A leucine on a helix of the target, a YCII-related domain-containing protein, sat at the center of this binding site, where both helices of a 69-residue minibinder converged on it. All structures and binding outcomes described here were computed, not measured.

Target sequence: MNGALIVTWGSNVPGREAKGLEVFGKALAHFDELAKKGRIHGHKEYLTLTGNADQLAGVMVIEGPVEELVKIQTEEATRTLLIEGASIAKNFTATIASGGDEQTLTQEIGLFTKTQQNLGYM

Starting binder: DEELFKALTFVAEVLAKRYGLDLSDVTMEDGKLRFSVNGETYTVDAEGAYSALIQLMAIFSKAAEEAKQ

Folding the sequences together gives this model.
């Protein structure tokens, strides 16, 4: 089942802007290596050009099998980066979601619809 | 700012390694980061760390695309 580890963050804590760049660079290198090893499908980064950067300054989307993403998120190297990110940026989040392809989305939507019908909502 | 220069240089090195590009002549003067990628010189306004990061990402992505041609 395909999905993504979705990392979002707001603006840096004041005075930690350079540290934020360092952490971002380390994260790029880490996920580059995981992609090179074939553990993830790839990763993409989006940086806010318009909108409220205090709430959302950037997004990193790490795509791969959900089971592998769960494993990666619990590994010390990844956990360290996530803790560092949460310590130097506002509104830091890390979420694993399923999807990113039609087959996975169809399966998840089907399960949701069947469950709602069984509960009497649909 | 020496800390900002080091952090931006590190990010540039990571991006160069990602794309297999030759990064050289990295300096910072008057709030501007200057560097060469595959012989082409670029200048990034480093007054804001976030804006500098966006510029670095765009420059390396473009340089990587051109290197494929």
């Amino acid at each position: 089942m395909n999905g993504a580890l979705i990392v979002t963050w707001g603006s840096n804590v004041p005075g930690r802007e350079a540290k934020g760049l360092e952490v971002f660079g380390k994260a790029l290198a880490h996920f580059d290596e995981l992609a090179k090893k074939g553990r993830i499908h790839g990763h993409k980064e989006y940086l806010t050009l318009t909108g409220n950067a205090d709430q959302l300054a950037g997004v990193m989307v790490i795509e791969g099998p959900v089971e592998e993403l769960v494993k990666i998120q619990t590994e010390e190297a990844t956990r360290t980066l996530l803790i560092e990110g949460a310590s130097i940026a506002k509104n830091f989040t890390a979420t694993i979601a399923s999807g990113g392809d039609e087959q996975t989305l169809t399966q998840e939507i089907g399960l949701f619809t069947k469950t709602q019908q069984n509960l009497g909502y649909m | 700012d020496e800390e900002l220069f080091k952090a931006l240089t590190f990010v540039a090195e990571v991006l160069a390694k990602r794309y297999g590009l030759d990064l050289s002549d990295v300096t910072m003067e008057d709030g501007k980061l200057r560097f060469s990628v595959n012989g082409e010189t670029y200048t990034v306004d480093a007054e804001g760390a976030y804006s500098a990061l966006i510029q670095l990402m765009a420059i390396f992505s473009k340089a990587a695309e051109e290197a494929k041609q």

That target residue, Leu21, met Ala7, Leu8 and Val11 from the binder's first helix and Ala49 and Leu53 from its second. The first helix followed the target's helix to the binder's Arg18, which formed salt bridges with target Asp32 and Glu45. The second laid Tyr50, Leu53 and Ile54 against a target strand at Leu47.

Round 1 tried V14Q+I54A, and the variant was predicted to bind far worse than the starting design. Binder Val14 had rested against target Leu28 and Ala29, and Ile54 against target Leu47 and Leu49. With one made polar and the other shortened, the binder had no reliable placement, plausibly because both helices lost hydrophobic contact.

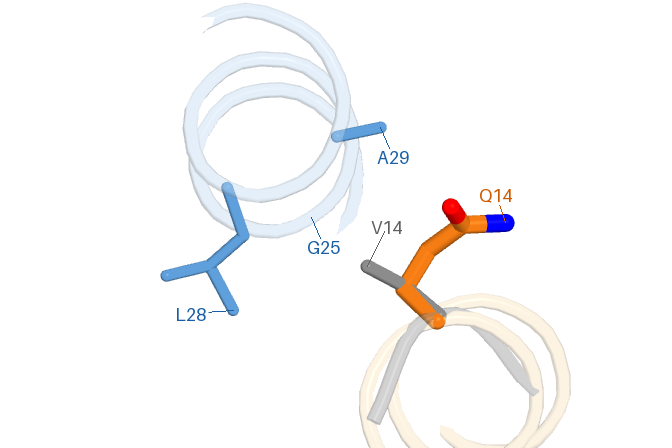
V14Q is shown with the old side chain in gray, the new one in orange, and target Gly25, Leu28 and Ala29 in blue. Dashes in these pictures mark polar contacts in a single prediction; the text counts only contacts that most of the models share.

Carrying A7G+S36K+Y50H in round 2, the modelled complex appeared more stable than the starting one, and this variant became the current lead. Binder His50 kept the tyrosine's packing against target Leu47 and Ala57 and its hydrogen bond to the Thr48 backbone, but lost the bond to Ala57. Gly7 only grazed target Ala18 and Leu21, where alanine had packed, and position 36, on a binder strand, made no lasting contact with either residue in place. Elsewhere, binder Val14 gained target Gly25 and Met57 gained target Phe24, while Glu3 drew back from target Ala18. The smaller side chains may have let the helices resettle, though no single mutation could be credited.

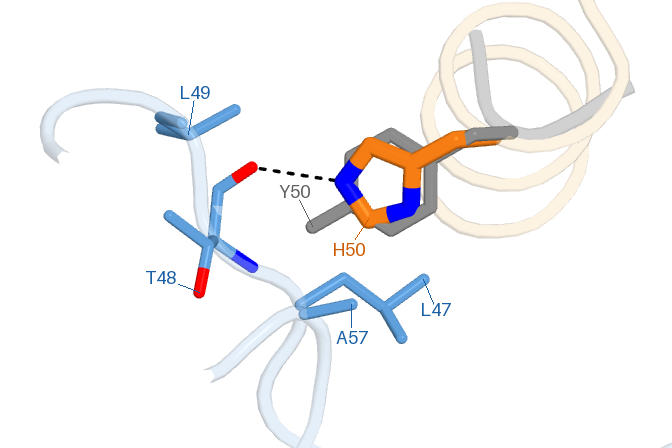
Y50H is shown beside target Leu47, Thr48, Leu49 and Ala57.

The round 3 binder, with F10Y+A49M+H50Q, fell far short of the current lead in predicted binding. Its Tyr10 kept the phenylalanine's contacts with target Glu22, Gly25 and Lys26, and its Met49 reached beyond target Leu21 to Asn12 and Glu17. Binder Gln50 hydrogen-bonded to the backbone of target Thr48 and Ala57 but lost the ring's packing, and Met57 left target Phe24. Lost packing may have outweighed the new contacts.

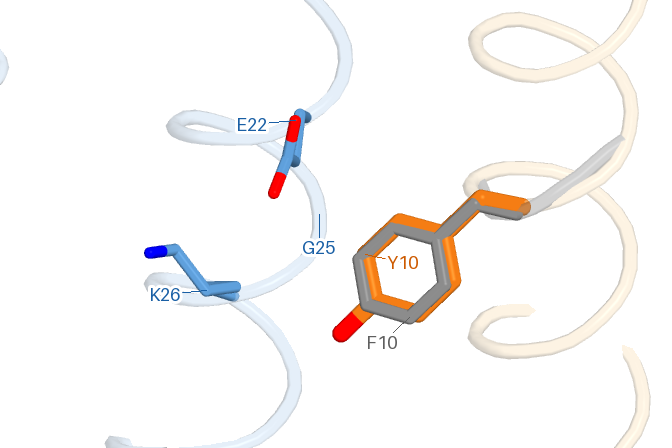
F10Y is shown beside target Glu22, Gly25 and Lys26.

With L4M+R18Y+H50S in round 4, computed affinity declined steeply. No dependable binding mode emerged. Binder Leu4 had been peripheral, but tyrosine could not replace the salt bridges of Arg18, and serine lacked the ring that His50 had laid against target Leu47 and Ala57. Either loss could have been decisive.

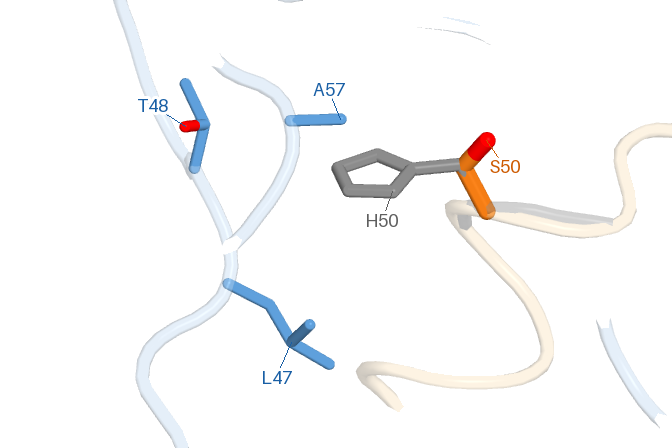
H50S is overlaid on the earlier design's pose, with target Leu47, Thr48 and Ala57.

Round 5 introduced E3V+F10L+V11R, probably a far worse binder according to the prediction. Its position on the target became uncertain. Binder Glu3 had only brushed target Ala18, so the likelier causes were the loss of the Phe10 ring and a long, charged arginine where Val11 had touched target Leu21.

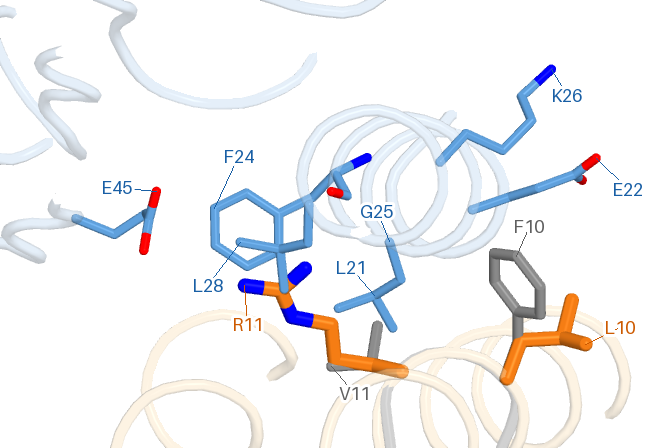
F10L+V11R is overlaid on the earlier design's pose, with target Leu21, Glu22, Phe24, Gly25, Lys26, Leu28 and Glu45.

For V11Q+L53F+I54L in round 6, the predicted interface was much weaker. Binder Leu53 had fitted among target Leu21, Phe24 and Leu47, flanked by its own Val11 and Ile54. The variant found no convincing fit, suggesting that this hydrophobic cluster could not absorb added polarity, bulk and altered branching together.

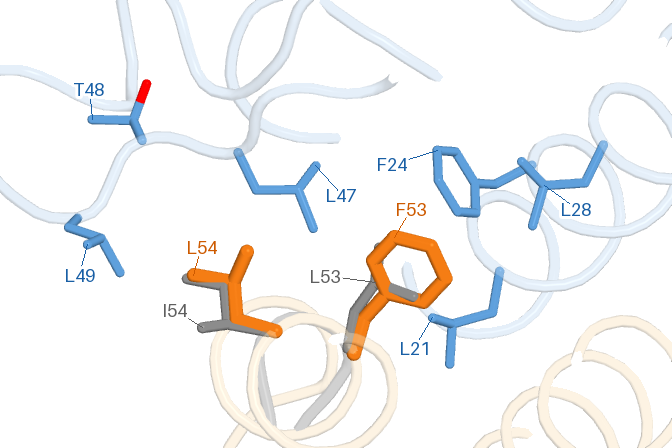
L53F+I54L is overlaid on the earlier design's pose, with target Leu21, Phe24, Leu28, Leu47, Thr48 and Leu49.

Carrying R18H+L53F in round 7, the modelled complex appeared far less stable than the current lead. Its geometry was unresolved. Histidine, shorter and mostly neutral, would be a poor partner for target Asp32 and Glu45, and phenylalanine may have crowded target Phe24 and Leu47. The two effects could not be separated.

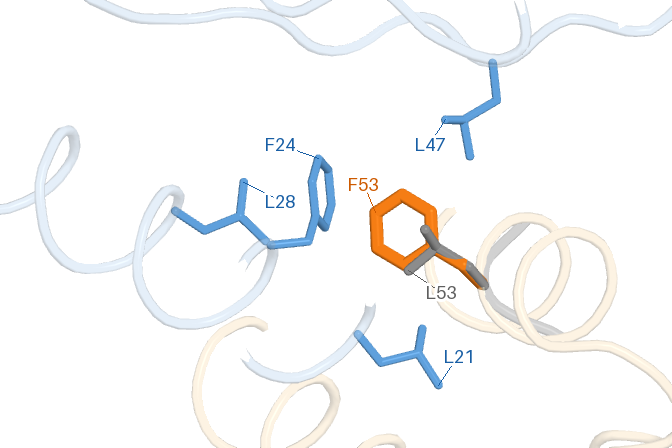
L53F is shown beside target Leu21, Phe24, Leu28 and Leu47.

The round 8 binder, with L4A+L8V+R18Y, was predicted to underperform the current lead by a wide margin. It had no settled placement. Shortening binder Leu4 and Leu8 presumably uncovered target Leu21, while tyrosine removed the positive charge from the other end of the same binder helix.

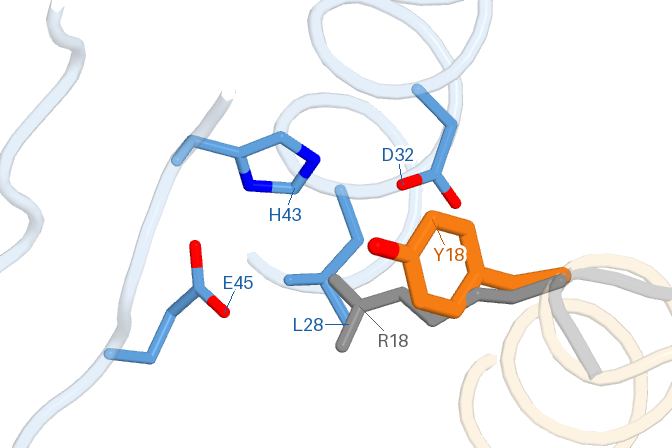
R18Y is overlaid on the earlier design's pose, with target Leu28, Asp32, His43 and Glu45.

With E3I+F10I+A49L in round 9, expected affinity dropped sharply. The new contacts could not be trusted. Binder Phe10 had lain over target Gly25, where the absent side chain left room for a flat ring, and a branched isoleucine may have covered that surface poorly. Leucine at binder position 49 also added bulk beside target Leu21.

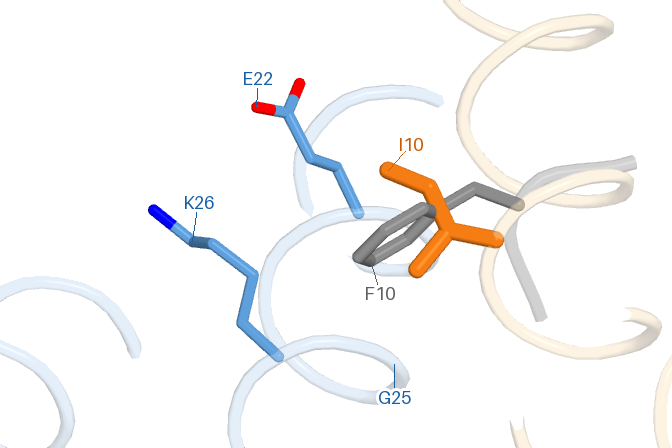
F10I is shown beside target Glu22, Gly25 and Lys26.

Round 10 introduced T27S+M28Y+A52G, probably a neutral change for predicted binding, and it was not kept. None of these binder positions, two on a strand and one on the second helix, engaged the target steadily before or after. Binder Ala49 gained target Glu17 while Met57 lost target Phe24, suggesting that the methionine contact was dispensable.

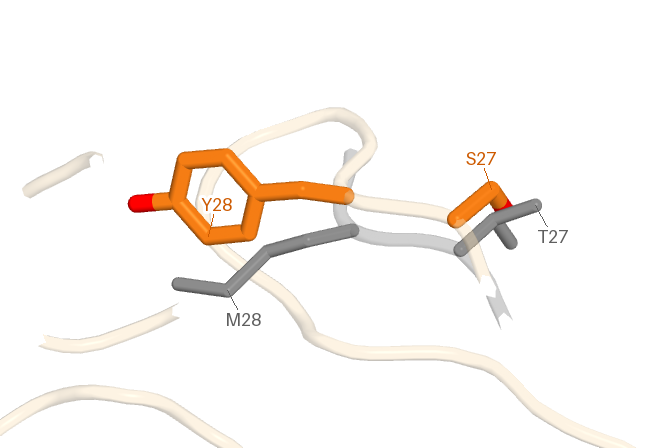
T27S+M28Y is shown with no target residue near enough to draw.

For V14T+R18E in round 11, the interface was computed to bind far worse. The binder no longer docked in a defined way. Threonine brought a hydroxyl to where Val14 had met target Gly25, Leu28 and Ala29, and glutamate reversed the charge facing target Asp32 and Glu45, presumably turning attraction into repulsion.

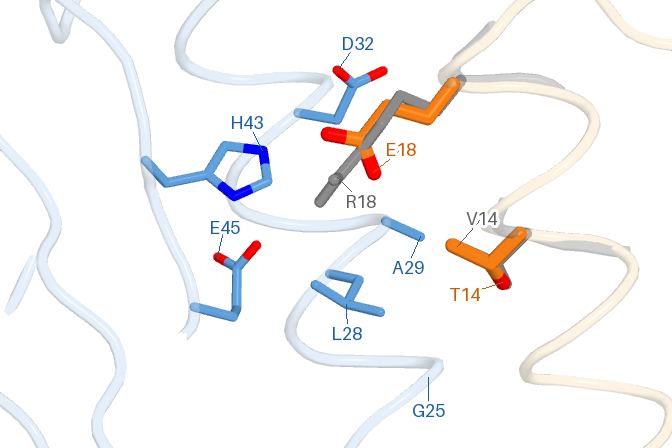
V14T+R18E is shown beside target Gly25, Leu28, Ala29, Asp32, His43 and Glu45.

Carrying E3W+V14H+R18Y in round 12, the predicted complex appeared much less stable than the current lead. No credible arrangement was found. The binder again gave up its Arg18 salt bridges, and histidine was probably too large and polar for the valine's place against the target helix. The tryptophan's part at the edge was unclear.

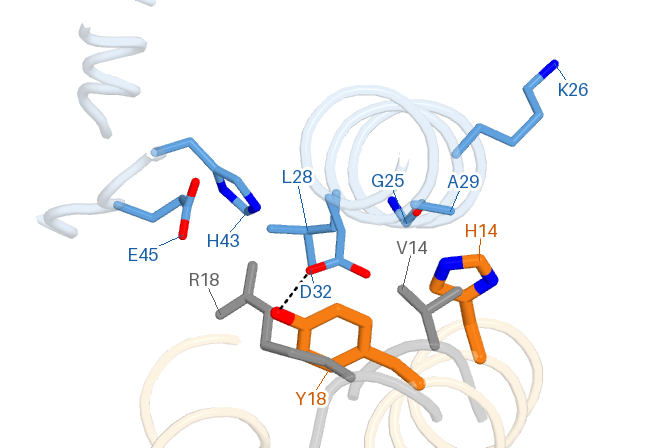
V14H+R18Y is shown beside target Gly25, Lys26, Leu28, Ala29, Asp32, His43 and Glu45.

The round 13 binder, with F10I+L15A+I54F, trailed far behind the current lead in modelled binding. It could not be placed reliably. It lost the ring over target Gly25 and gained a possibly awkward one beside target Leu47 and Leu49. Binder Leu15 had only skimmed target Leu28, though trimming it may have loosened the binder's own core.

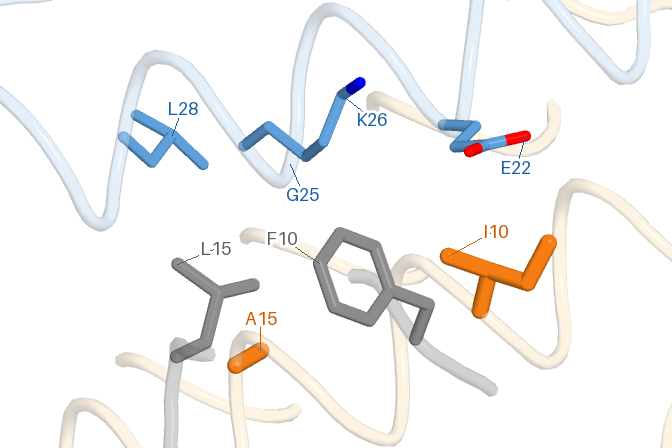
F10I+L15A is shown beside target Glu22, Gly25, Lys26 and Leu28.

With D1S+L4I+G20D in round 14, computed affinity improved, and all three mutations passed into the current lead. Binder Ile4 packed against target Ala18 and Leu21, which leucine had scarcely reached. Binder loop positions 1 and 20 remained without steady target contact. The closer hydrophobic fit was the visible explanation, although the loop mutations could have acted through the fold.

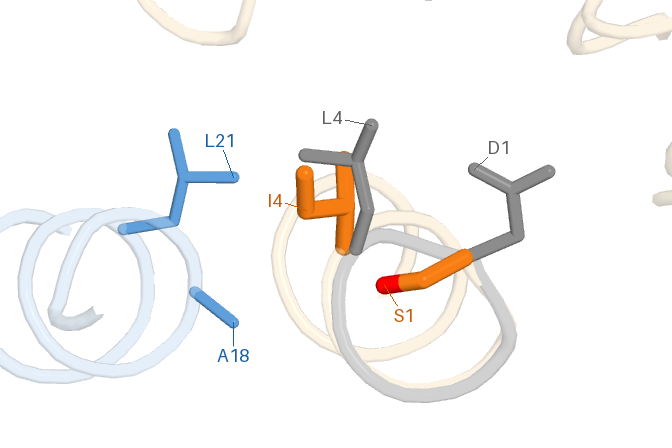
L4I+D1S is shown with target Ala18 and Leu21.

Round 15 introduced R18E+A49V+I54D, predicted to give a much poorer binder. No clear binding mode remained. One new carboxylate would have faced target Asp32 and Glu45, and another the hydrophobic target pair Leu47 and Leu49. Both were chemically unfavorable, obscuring any effect of valine beside target Leu21.

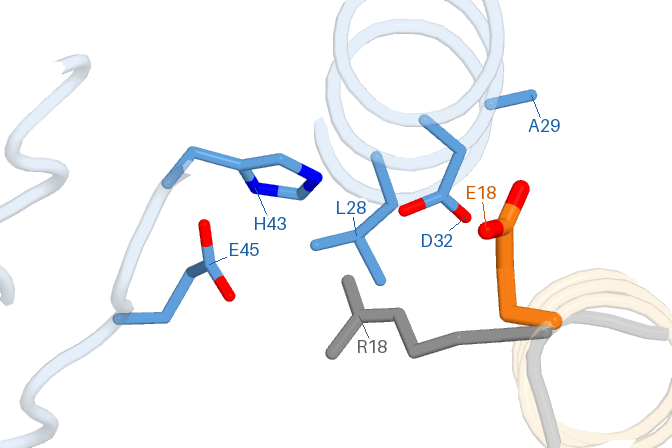
R18E is overlaid on the earlier design's pose, with target Leu28, Ala29, Asp32, His43 and Glu45.

For G7I+F10T+I54V in round 16, the modelled interface was far weaker. Its contacts were too uncertain to read. Isoleucine at binder position 7 may have wedged the binder away from target Leu21, while threonine and valine offered less surface to target Gly25 and Lys26, and to Leu47 and Leu49, respectively.

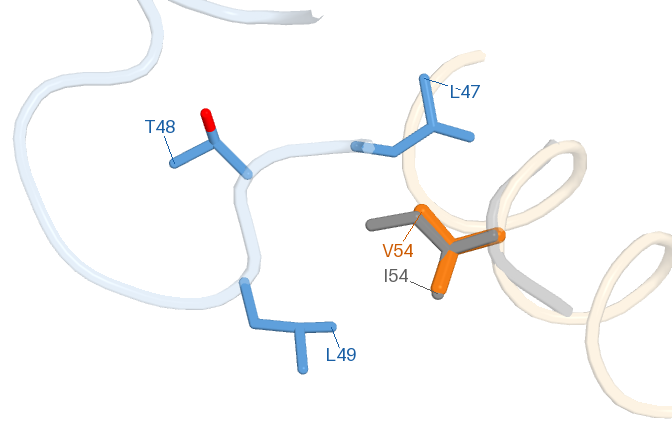
I54V is overlaid on the earlier design's pose, with target Leu47, Thr48 and Leu49.

Carrying G7A+A49P in round 17, the computed complex appeared more stable than the current lead and replaced it. The binder's restored Ala7 nestled against target Ala18 and Leu21, where glycine had made only glancing contact with the leucine. Binder Pro49 lay against target Glu17, whereas alanine had touched Leu21. Alanine favors a helix more than glycine does, and proline restricts the backbone, so rigidity may have helped alongside packing. Neither mutation was tested alone.

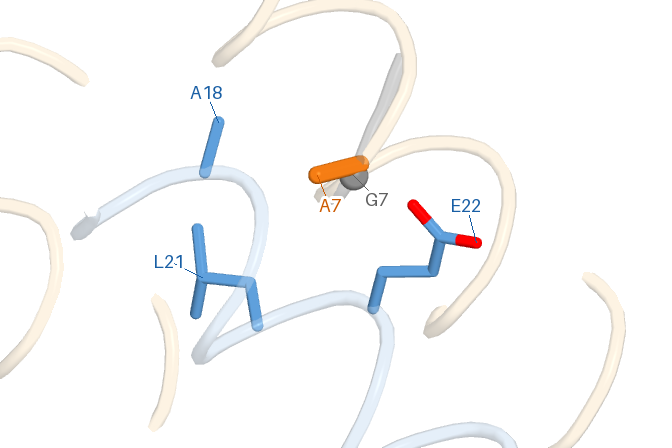
G7A is shown beside target Ala18, Leu21 and Glu22.

The round 18 binder, with E2R+L33M, roughly matched the current lead in predicted binding and was set aside. Neither binder position, on the first helix and second strand respectively, held a target contact before or after. Binder Ile4 picked up target Leu21 without evident benefit.

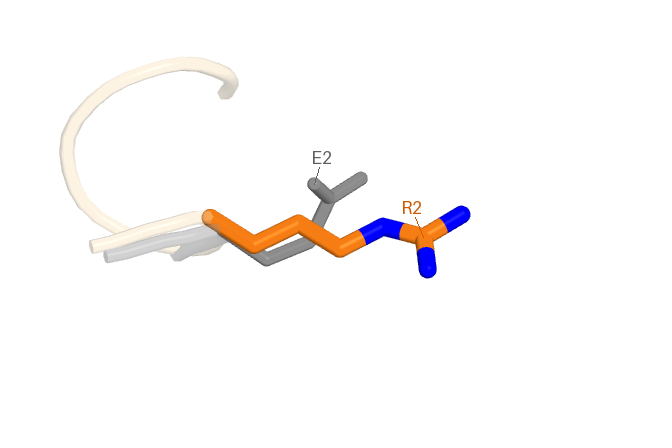
E2R is shown with no target residue near enough to draw.

With T27S+K62R+A63V in round 19, expected affinity hardly departed from that of the current lead, which stayed in place. These were conservative changes on the binder's first strand and second helix, and neither the old nor the new side chains touched the target consistently.

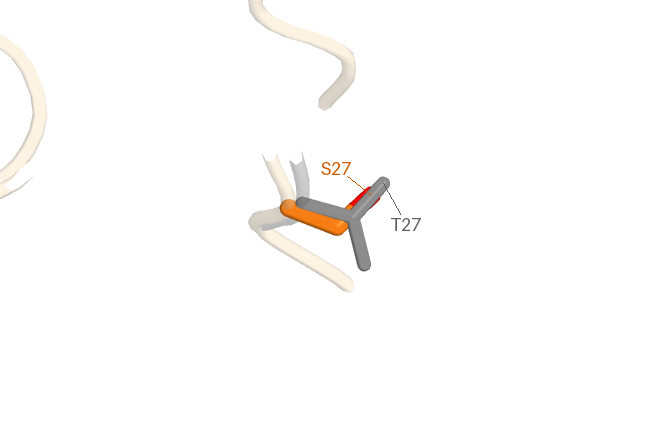
T27S is shown with no target residue near enough to draw.

The best design overall came from round 17 and carried D1S+L4I+G20D+S36K+A49P+Y50H, with position 7 back at alanine. It was predicted to bind far better than the start, with a confidently modelled interface.

Final binder: SEEIFKALTFVAEVLAKRYDLDLSDVTMEDGKLRFKVNGETYTVDAEGPHSALIQLMAIFSKAAEEAKQ

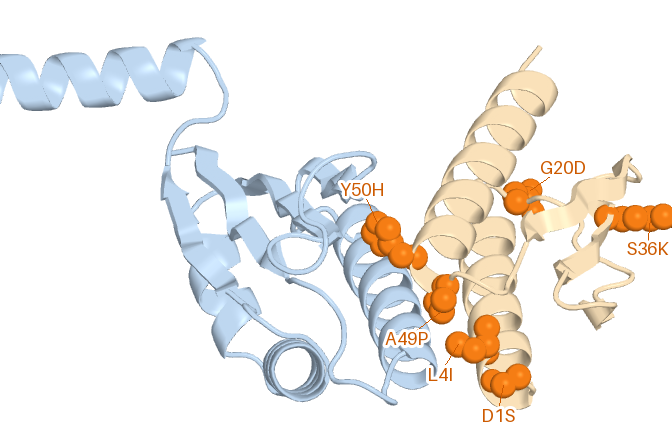
The whole final complex is shown with the target in pale blue, the binder in pale orange, and side chains that differ from the start as orange spheres.

On the binder's first helix, the predictions favored close hydrophobic packing: Ile4, a small Ala7 and Leu8 around target Ala18 and Leu21, a flat Phe10 over target Gly25, and a compact Val14 against target Leu28 and Ala29. They also favored a long, positive Arg18 between target Asp32 and Glu45. Every variant that replaced Phe10, Val14 or Arg18 fared far worse, although always alongside other mutations.

On the second helix, the favored arrangement was Pro49 against target Glu17, a His50 ring that both packed against target Leu47 and hydrogen-bonded to the Thr48 backbone, and aliphatic Leu53 and Ile54 covering target Leu21, Phe24, Leu47 and Leu49 between them. The predictions disfavored combinations that put polar or charged groups into these hydrophobic contacts, enlarged or trimmed closely fitted side chains, or set an acid against the target's acidic pair. Variants changed only away from the interface made little difference.